A nanobody against a DivIVA domain-containing protein

Our site centred on a leucine, a greasy side chain on a helix crowded with aspartates and glutamates. It belonged to a DivIVA domain-containing protein from a Candidatus Moranbacteria bacterium, and the sequence may be just one domain of that protein. The binder was a nanobody of 113 residues.

Here is the target: MMTYDIDPNRSFEQNIFFEVKRRAHEQGVTDLNEYLDLVTEVIAEKLDDGVLTKHDDLTQLRSDLEHRFSELGDVTDEY

And here is the starting nanobody: DVQLVESGGGLVQPGGSLRLSCAASESISSLNYIAWYRQGPGEQRELVAVIFSDGGTHYADSVKGRFTISRDNAKNMVYLLMSNLRPEDTAVYYCNRSSRGPWGQGTQVTVSS

Folding the sequences together gives this model.
Amino acid sequence: MMTYDIDPNRSFEQNIFFEVKRRAHEQGVTDLNEYLDLVTEVIAEKLDDGVLTKHDDLTQLRSDLEHRFSELGDVTDEY
Amino acid sequence: DVQLVESGGGLVQPGGSLRLSCAASESISSLNYIAWYRQGPGEQRELVAVIFSDGGTHYADSVKGRFTISRDNAKNMVYLLMSNLRPEDTAVYYCNRSSRGPWGQGTQVTVSS
């Protein structure tokens, strides 16, 4: 059983997931591979902006966001 | 400021292979990531492959399993090995350390019989 216990990264993950979900909705993305494309694009943009740096745990962040793919189908979420 | 120059493009038949090169003017080990992008005729530029500073990689769904990004830190080079090429892979390919530019001249890949 895996549980989240990384508190310092939750706001980054939540902000990135929200942006990815918004783009996925706009583009009609429902496939895992297309979702991961969007995750990568958003992470690259956050690195460009300095919001993320190479000192962040990018491997864990990408893994955490991958596991949230199933949440994309909830069209009733508030944005 | 790091300068990145693309090369290795050309004309290739469907099913063929090609390796693109991205030469950096300075050490690539200090960059957060380097990525390949492409822009086909009448299309928007799209992300193709990324290699992050931790060695992690990501590939666009359209190229997954066919393209491989790699880097050689000693030579300050990033490569894109393209295999099983298809006509829809025809594009100008760019490497960049940023998703926003500035962009180089790119290198043309044309897949045609």

Numbering runs straight along each chain, with no antibody scheme. Every structure and outcome here is a computed prediction, and none was checked at the bench.

That leucine was the target's Leu47. In the starting model, the nanobody met it with Asn32 and Tyr33 from CDR1 and Phe52 from CDR2. To one side, the binder's His58 lay against the target's Leu36 and Thr40. To the other, Ser99 and Arg100 of CDR3 engaged the target's Asp48 and Asp49. A script chose the mutations, and each step was built on, and compared with, the best design so far.

1. With F52Q/S53M, the predicted hold of the binder on the target loosened sharply. In CDR2, Phe52 had rested on the target's Ile43, Leu47, Leu58 and Arg62, while Ser53 only grazed its Lys54. The variant could not be placed reliably. Putting a polar amide on that largely greasy patch was a plausible cause, but the two mutations came together, so we could not divide the blame.

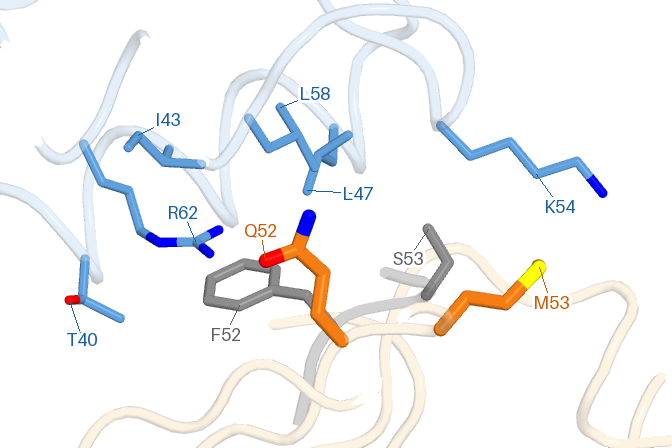
F52Q/S53M laid onto the earlier pose near the target's Thr40, Ile43, Leu47, Lys54, Leu58 and Arg62, with old side chains gray, new ones orange and target residues blue. These views use one predicted model apiece and draw its polar contacts as dashes; the text counts only contacts that most of the models share.

2. G56N rendered the binder far less potent at binding the target, by prediction. Gly56 in CDR2 had only brushed the target's Arg62, and with asparagine no dependable complex emerged. So slight a contact explained little. Glycine allows backbone angles that other residues find costly, and the loop may have needed that freedom.

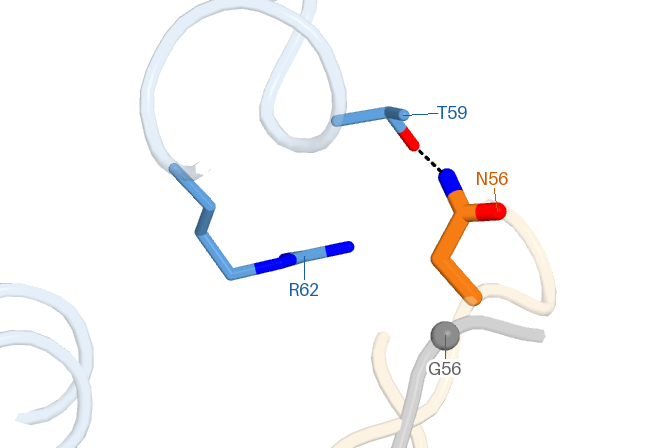
G56N beside the target's Thr59 and Arg62.

3. Under the S30F/G56T variant, the computed interaction with the target was strongly disfavoured. The binder's Ser30, in CDR1, had been at the fringe of the target's Lys54, and Gly56 at the fringe of its Arg62. The new arrangement was uncertain. A need for glycine at 56 would fit both this step and the previous one, though the bulky phenylalanine could also have contributed.

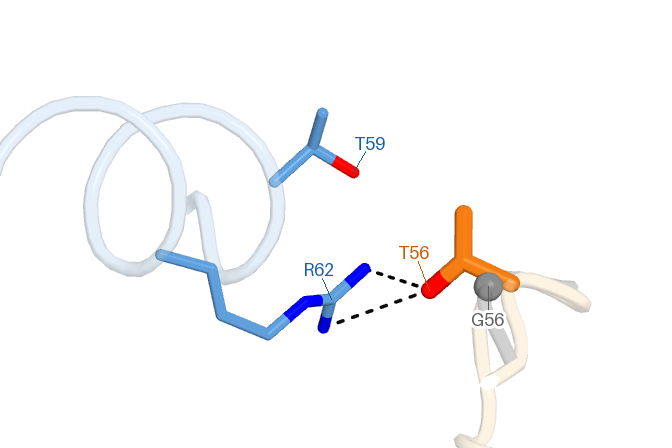
G56T beside the target's Thr59 and Arg62.

4. With Y33W, the binder's modelled grip became much weaker. Tyr33 in CDR1 had been doing two jobs, lying against the target's Ala44, Leu47 and Asp48 and hydrogen bonding to that aspartate. Tryptophan gave no trustworthy placement. It is aromatic too, but its larger ring system and differently placed donor probably did not suit this stretch of helix.

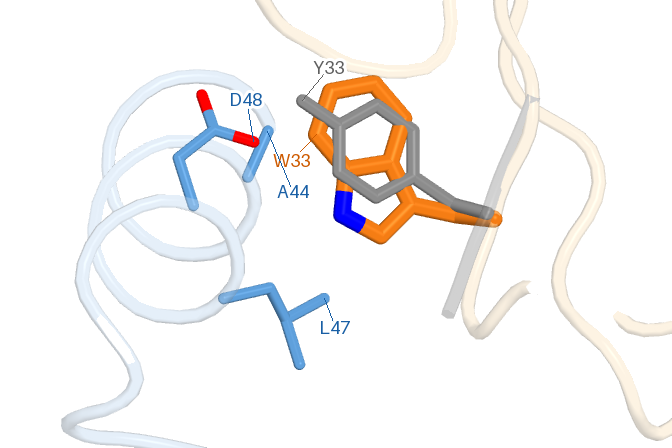
Y33W laid onto the earlier pose, with the target's Ala44, Leu47 and Asp48.

5. Y33H left the binder a far poorer predicted partner for the target. This time the ring was smaller, and again the position of the nanobody was unresolved. Histidine can donate a hydrogen bond, but it may have been too short to reach the target's Asp48 and too polar to replace tyrosine against its Ala44 and Leu47.

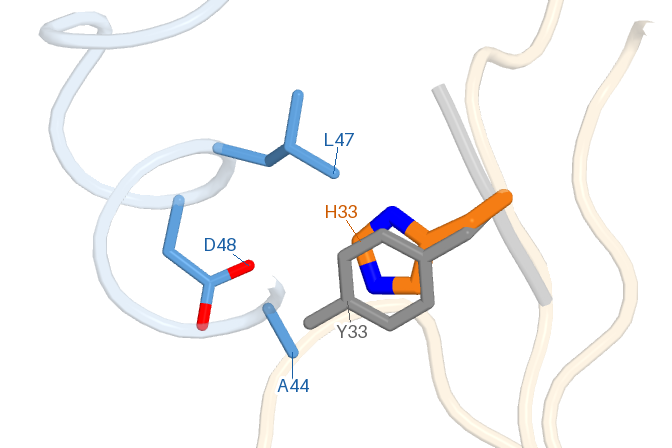
Y33H laid onto the earlier pose, facing the target's Ala44, Leu47 and Asp48.

6. Under H58K, interaction with the target was predicted to suffer badly. His58 in CDR2 had leaned on the target's Leu36 and Thr40 and hydrogen bonded to its Asp37 and Thr40. Lysine might look attractive beside an aspartate, yet it produced no credible complex. Presumably a flexible charged chain could not stand in for a compact ring that supplied both packing and directed bonds.

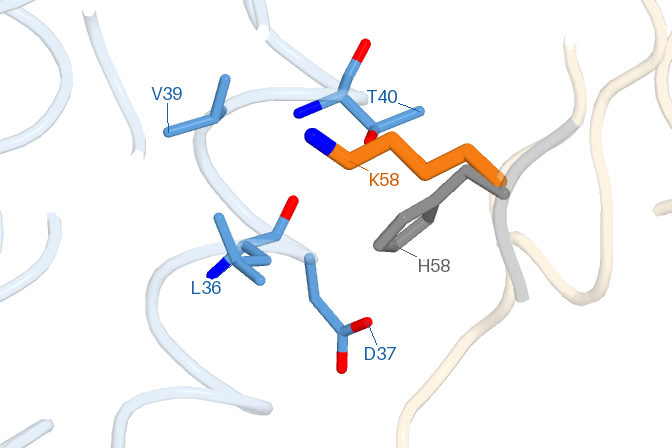
H58K laid onto the earlier pose, with the target's Leu36, Asp37, Val39 and Thr40.

7. With N32D/Y59K, the predicted hold on the target tightened, and this became the best design so far. In CDR1, Asp32 kept the asparagine's contact with the target's Leu47 and its hydrogen bond to the Lys54 backbone, and now also touched the target's Thr53. In CDR2, Lys59 only skimmed the target's Asp37, as tyrosine had. Each new charge lay near an opposite one, but this step alone could not tell us which mutation helped.

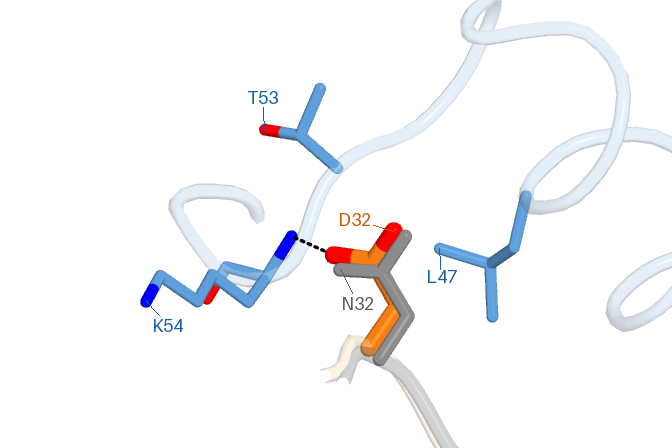
N32D with the target's Leu47, Thr53 and Lys54.

8. K59Y rendered the binder less potent in the prediction. It restored the tyrosine while keeping Asp32, so it showed that Lys59 had been contributing in this background. Neither side chain did more than graze the target's Asp37. Elsewhere, the binder's Asp32 gained contact with the target's Lys54, while its Tyr33 lost packing against Asp48, which suggested an indirect effect on how the nanobody sat. Lys59 stayed.

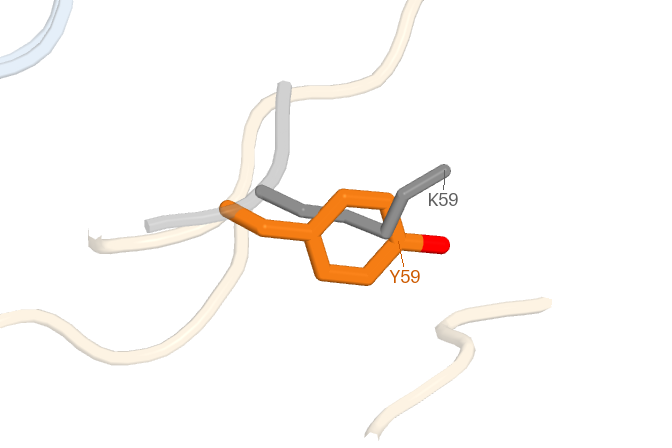
K59Y, with no target residue close enough to be drawn.

9. Under the S30A variant, the computed interaction was essentially unaffected. The binder's Ser30 had hardly met the target's Lys54, whereas Ala30 formed a hydrogen bond to it through its own backbone. Such a bond needs no particular side chain, and it brought no clear gain. The serine hydroxyl seemed dispensable, but the best design so far kept it.

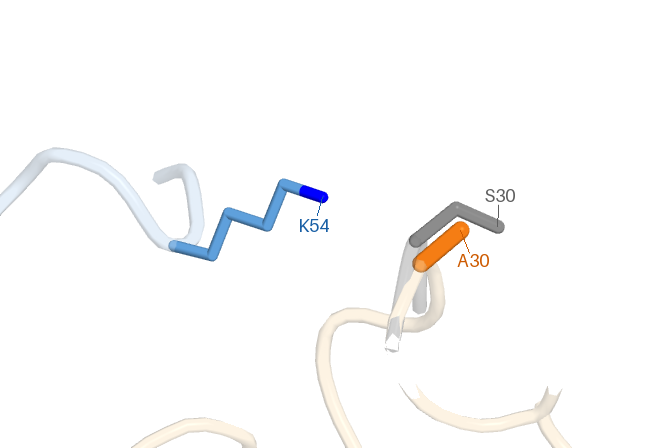
S30A next to the target's Lys54.

10. With F52E, the binder's hold was predicted to slacken drastically, and no reliable complex was found. Here the phenylalanine was changed alone. Glutamate might in principle have paired with the target's Arg62, but it also brought a charge to Ile43, Leu47 and Leu58. Together with the glutamine variant, this suggested that the patch needed a large nonpolar partner.

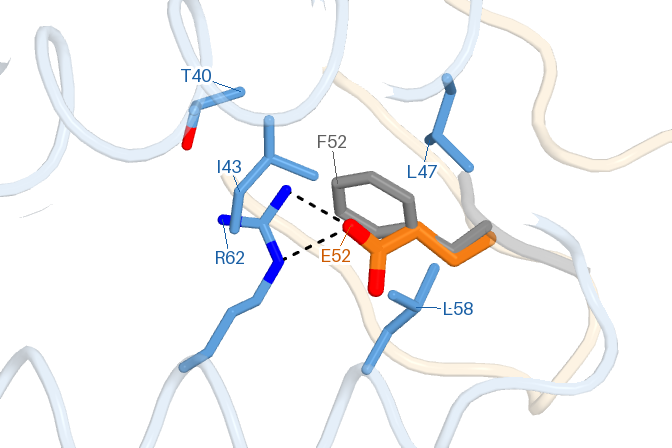
F52E among the target's Thr40, Ile43, Leu47, Leu58 and Arg62.

11. S98K lowered the binder's predicted potency. Ser98 in CDR3 had been just within reach of the target's Asp48, and lysine pressed against that residue without forming a salt bridge. The aspartate was already bonded to the binder's Tyr33 and Ser99, so the longer chain may simply have crowded it. The serine was retained.

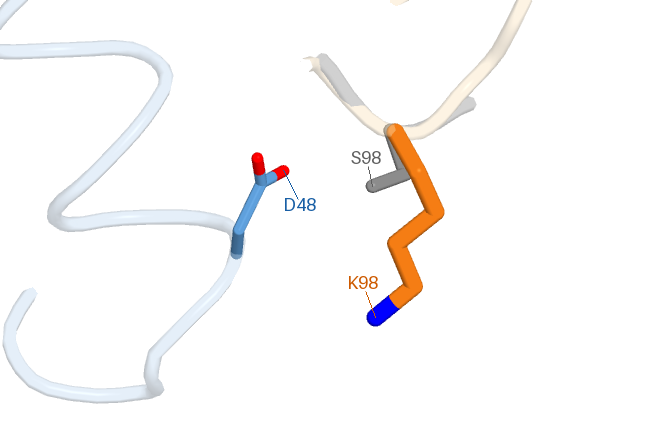
S98K beside the target's Asp48.

12. Under S99G, the modelled interaction was heavily disfavoured. Ser99 in CDR3 had hydrogen bonded to the target's Asp48 through both backbone and side chain. With glycine, the nanobody had no well-defined seat. Removing the hydroxyl necessarily removed the side-chain bond, and the added flexibility may have unsettled the backbone bond as well.

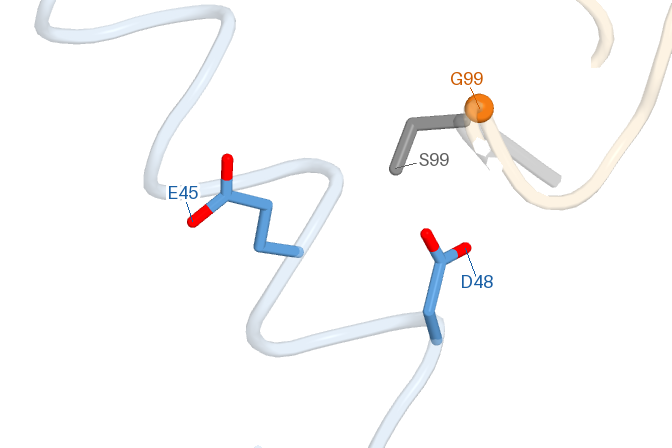
S99G laid onto the earlier pose, near the target's Glu45 and Asp48.

13. With S53F, the computed hold on the target grew firmer, and the mutation was carried forward. By now Ser53 in CDR2 was resting on the target's Lys54. Phenylalanine kept that contact and extended to the target's Leu58, and the binder's Phe52 picked up the target's Thr40. The binder's Asp32 lost its bond to the Lys54 backbone, but covering more nonpolar surface apparently outweighed that loss.

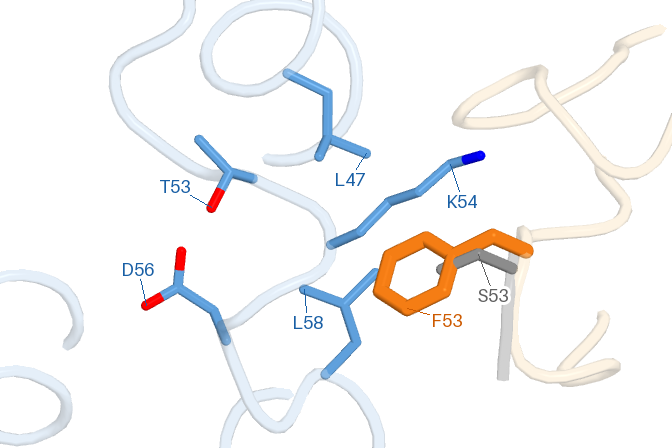
S53F with the target's Leu47, Thr53, Lys54, Asp56 and Leu58.

14. D32N rendered the binder more potent by prediction, giving a new best design so far. This put the original residue back into CDR1. With Phe53 present, Asp32 had merely lain against the target's Leu47. Asparagine kept that contact and added a hydrogen bond to the leucine's backbone. An amide can donate such a bond where a carboxylate cannot, and a neutral group probably sat more comfortably against the leucine.

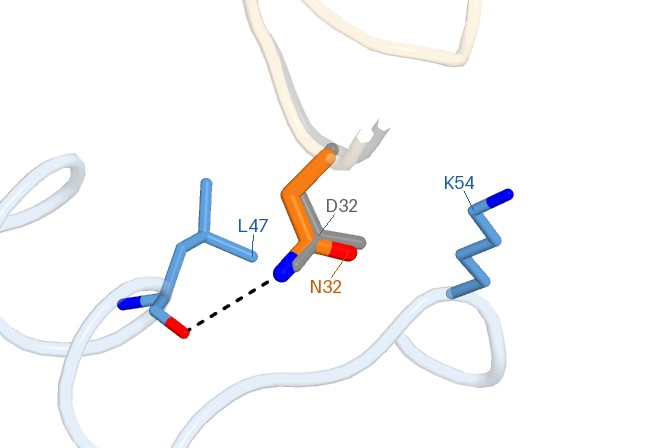
D32N near the target's Leu47 and Lys54.

15. Under the L31Y/Y33I variant, predicted interaction with the target fell steeply. In CDR1, Leu31 had made only glancing contact with the target's Lys54, while Tyr33 still covered its Ala44, Leu47 and Asp48. The pair gave no convincing complex. Isoleucine lacks both the ring and the hydroxyl that bonded to Asp48, making it the likelier cause, although L31Y was never tried alone.

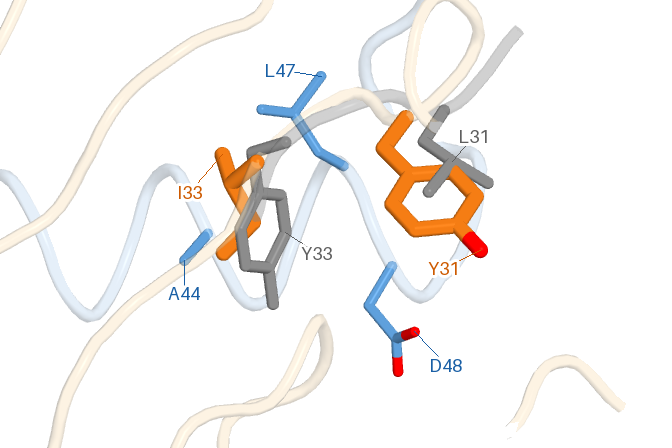
Y33I and L31Y, with the target's Ala44, Leu47 and Asp48.

16. With Y33E, the modelled hold loosened greatly, and the binding geometry was again uncertain. Glutamate gave up the ring that had covered the target's Ala44 and Leu47. It also replaced a donor to the target's Asp48 with a negative charge, which would be expected to repel that residue.

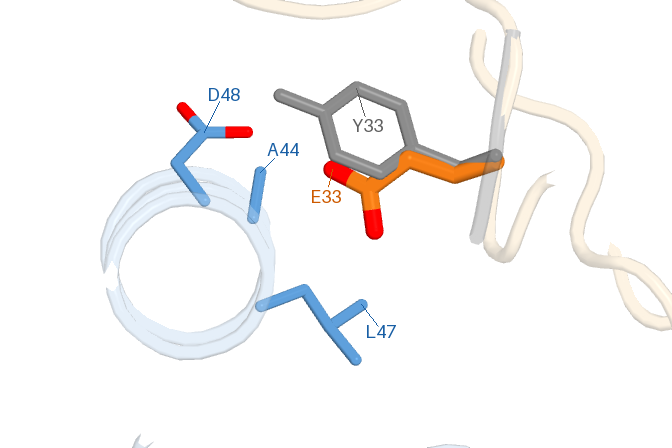
Y33E laid onto the earlier pose, opposite the target's Ala44, Leu47 and Asp48.

17. K59G made the binder more potent in the prediction, and it was kept. Like the lysine before it, Gly59 in CDR2 scarcely reached the target's Asp37, so the contacts did not explain the gain. A positive charge was evidently not required here. Lysine had outdone tyrosine and glycine now outdid lysine, so shedding bulk may have let the neighbouring residues settle better.

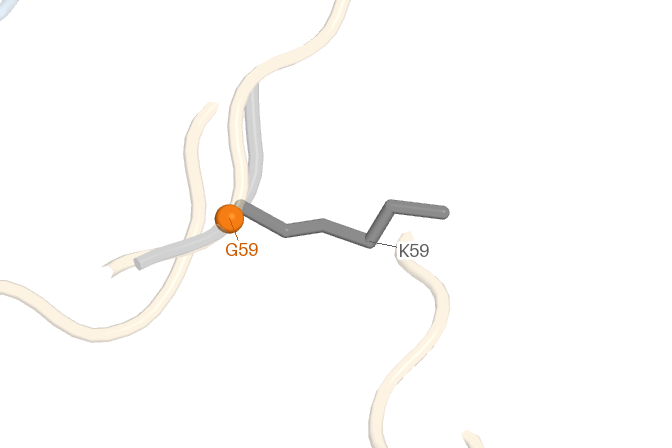
K59G, with no target residue near enough to be shown.

That gave us the best design overall: DVQLVESGGGLVQPGGSLRLSCAASESISSLNYIAWYRQGPGEQRELVAVIFFDGGTHGADSVKGRFTISRDNAKNMVYLLMSNLRPEDTAVYYCNRSSRGPWGQGTQVTVSS

It differed from the start only by S53F/Y59G, since position 32 had returned to asparagine. Its predicted binding was far better than that of the starting nanobody, and its interface was modelled with confidence. In that final model, Asn32 still lay against the target's Leu47, although the backbone bond seen at step 14 did not appear.

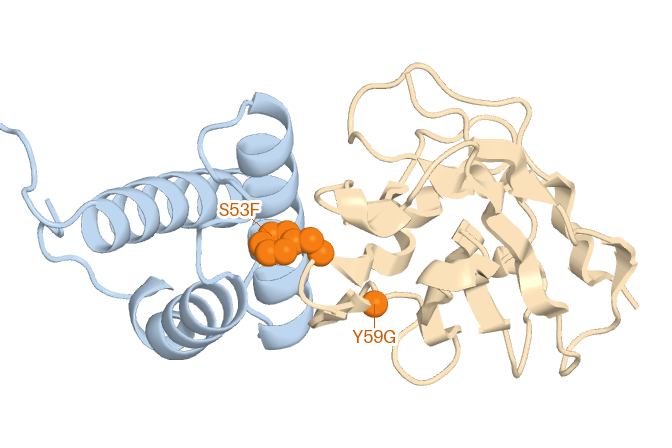
The whole final complex, with the target pale blue, the binder pale orange and the side chains that differ from the start as orange spheres.

So what did this target want from a binder? The predictions favoured aromatic cover for its nonpolar surface. The binder's Phe52 spanned the target's Thr40, Ile43, Leu47, Leu58 and Arg62, and Phe53 extended the cover over its Thr53, Lys54 and Leu58. At binder position 33, they favoured tyrosine over every replacement tried, probably because it combined a flat ring with a hydroxyl placed for the target's Asp48.

Around that core, the predictions favoured compact polar side chains on the binder: Ser99 to bond with the target's Asp48, His58 to meet its Leu36, Asp37 and Thr40, and a neutral Asn32 once Phe53 was present. Glycine was preferred at binder positions 56 and 59, while position 30 accepted serine or alanine. The binder's Arg100 formed a salt bridge with the target's Asp49, and its Asp54 bonded to the target's Thr59, though neither was varied.

The predictions argued against polar or charged replacements at binder position 52, against disturbing Tyr33 or Ser99, and against adding lysine at 58 or 98 merely because an aspartate lay nearby. Acidic as this helix was, they favoured close fit and well-placed hydrogen bonds over extra positive charge.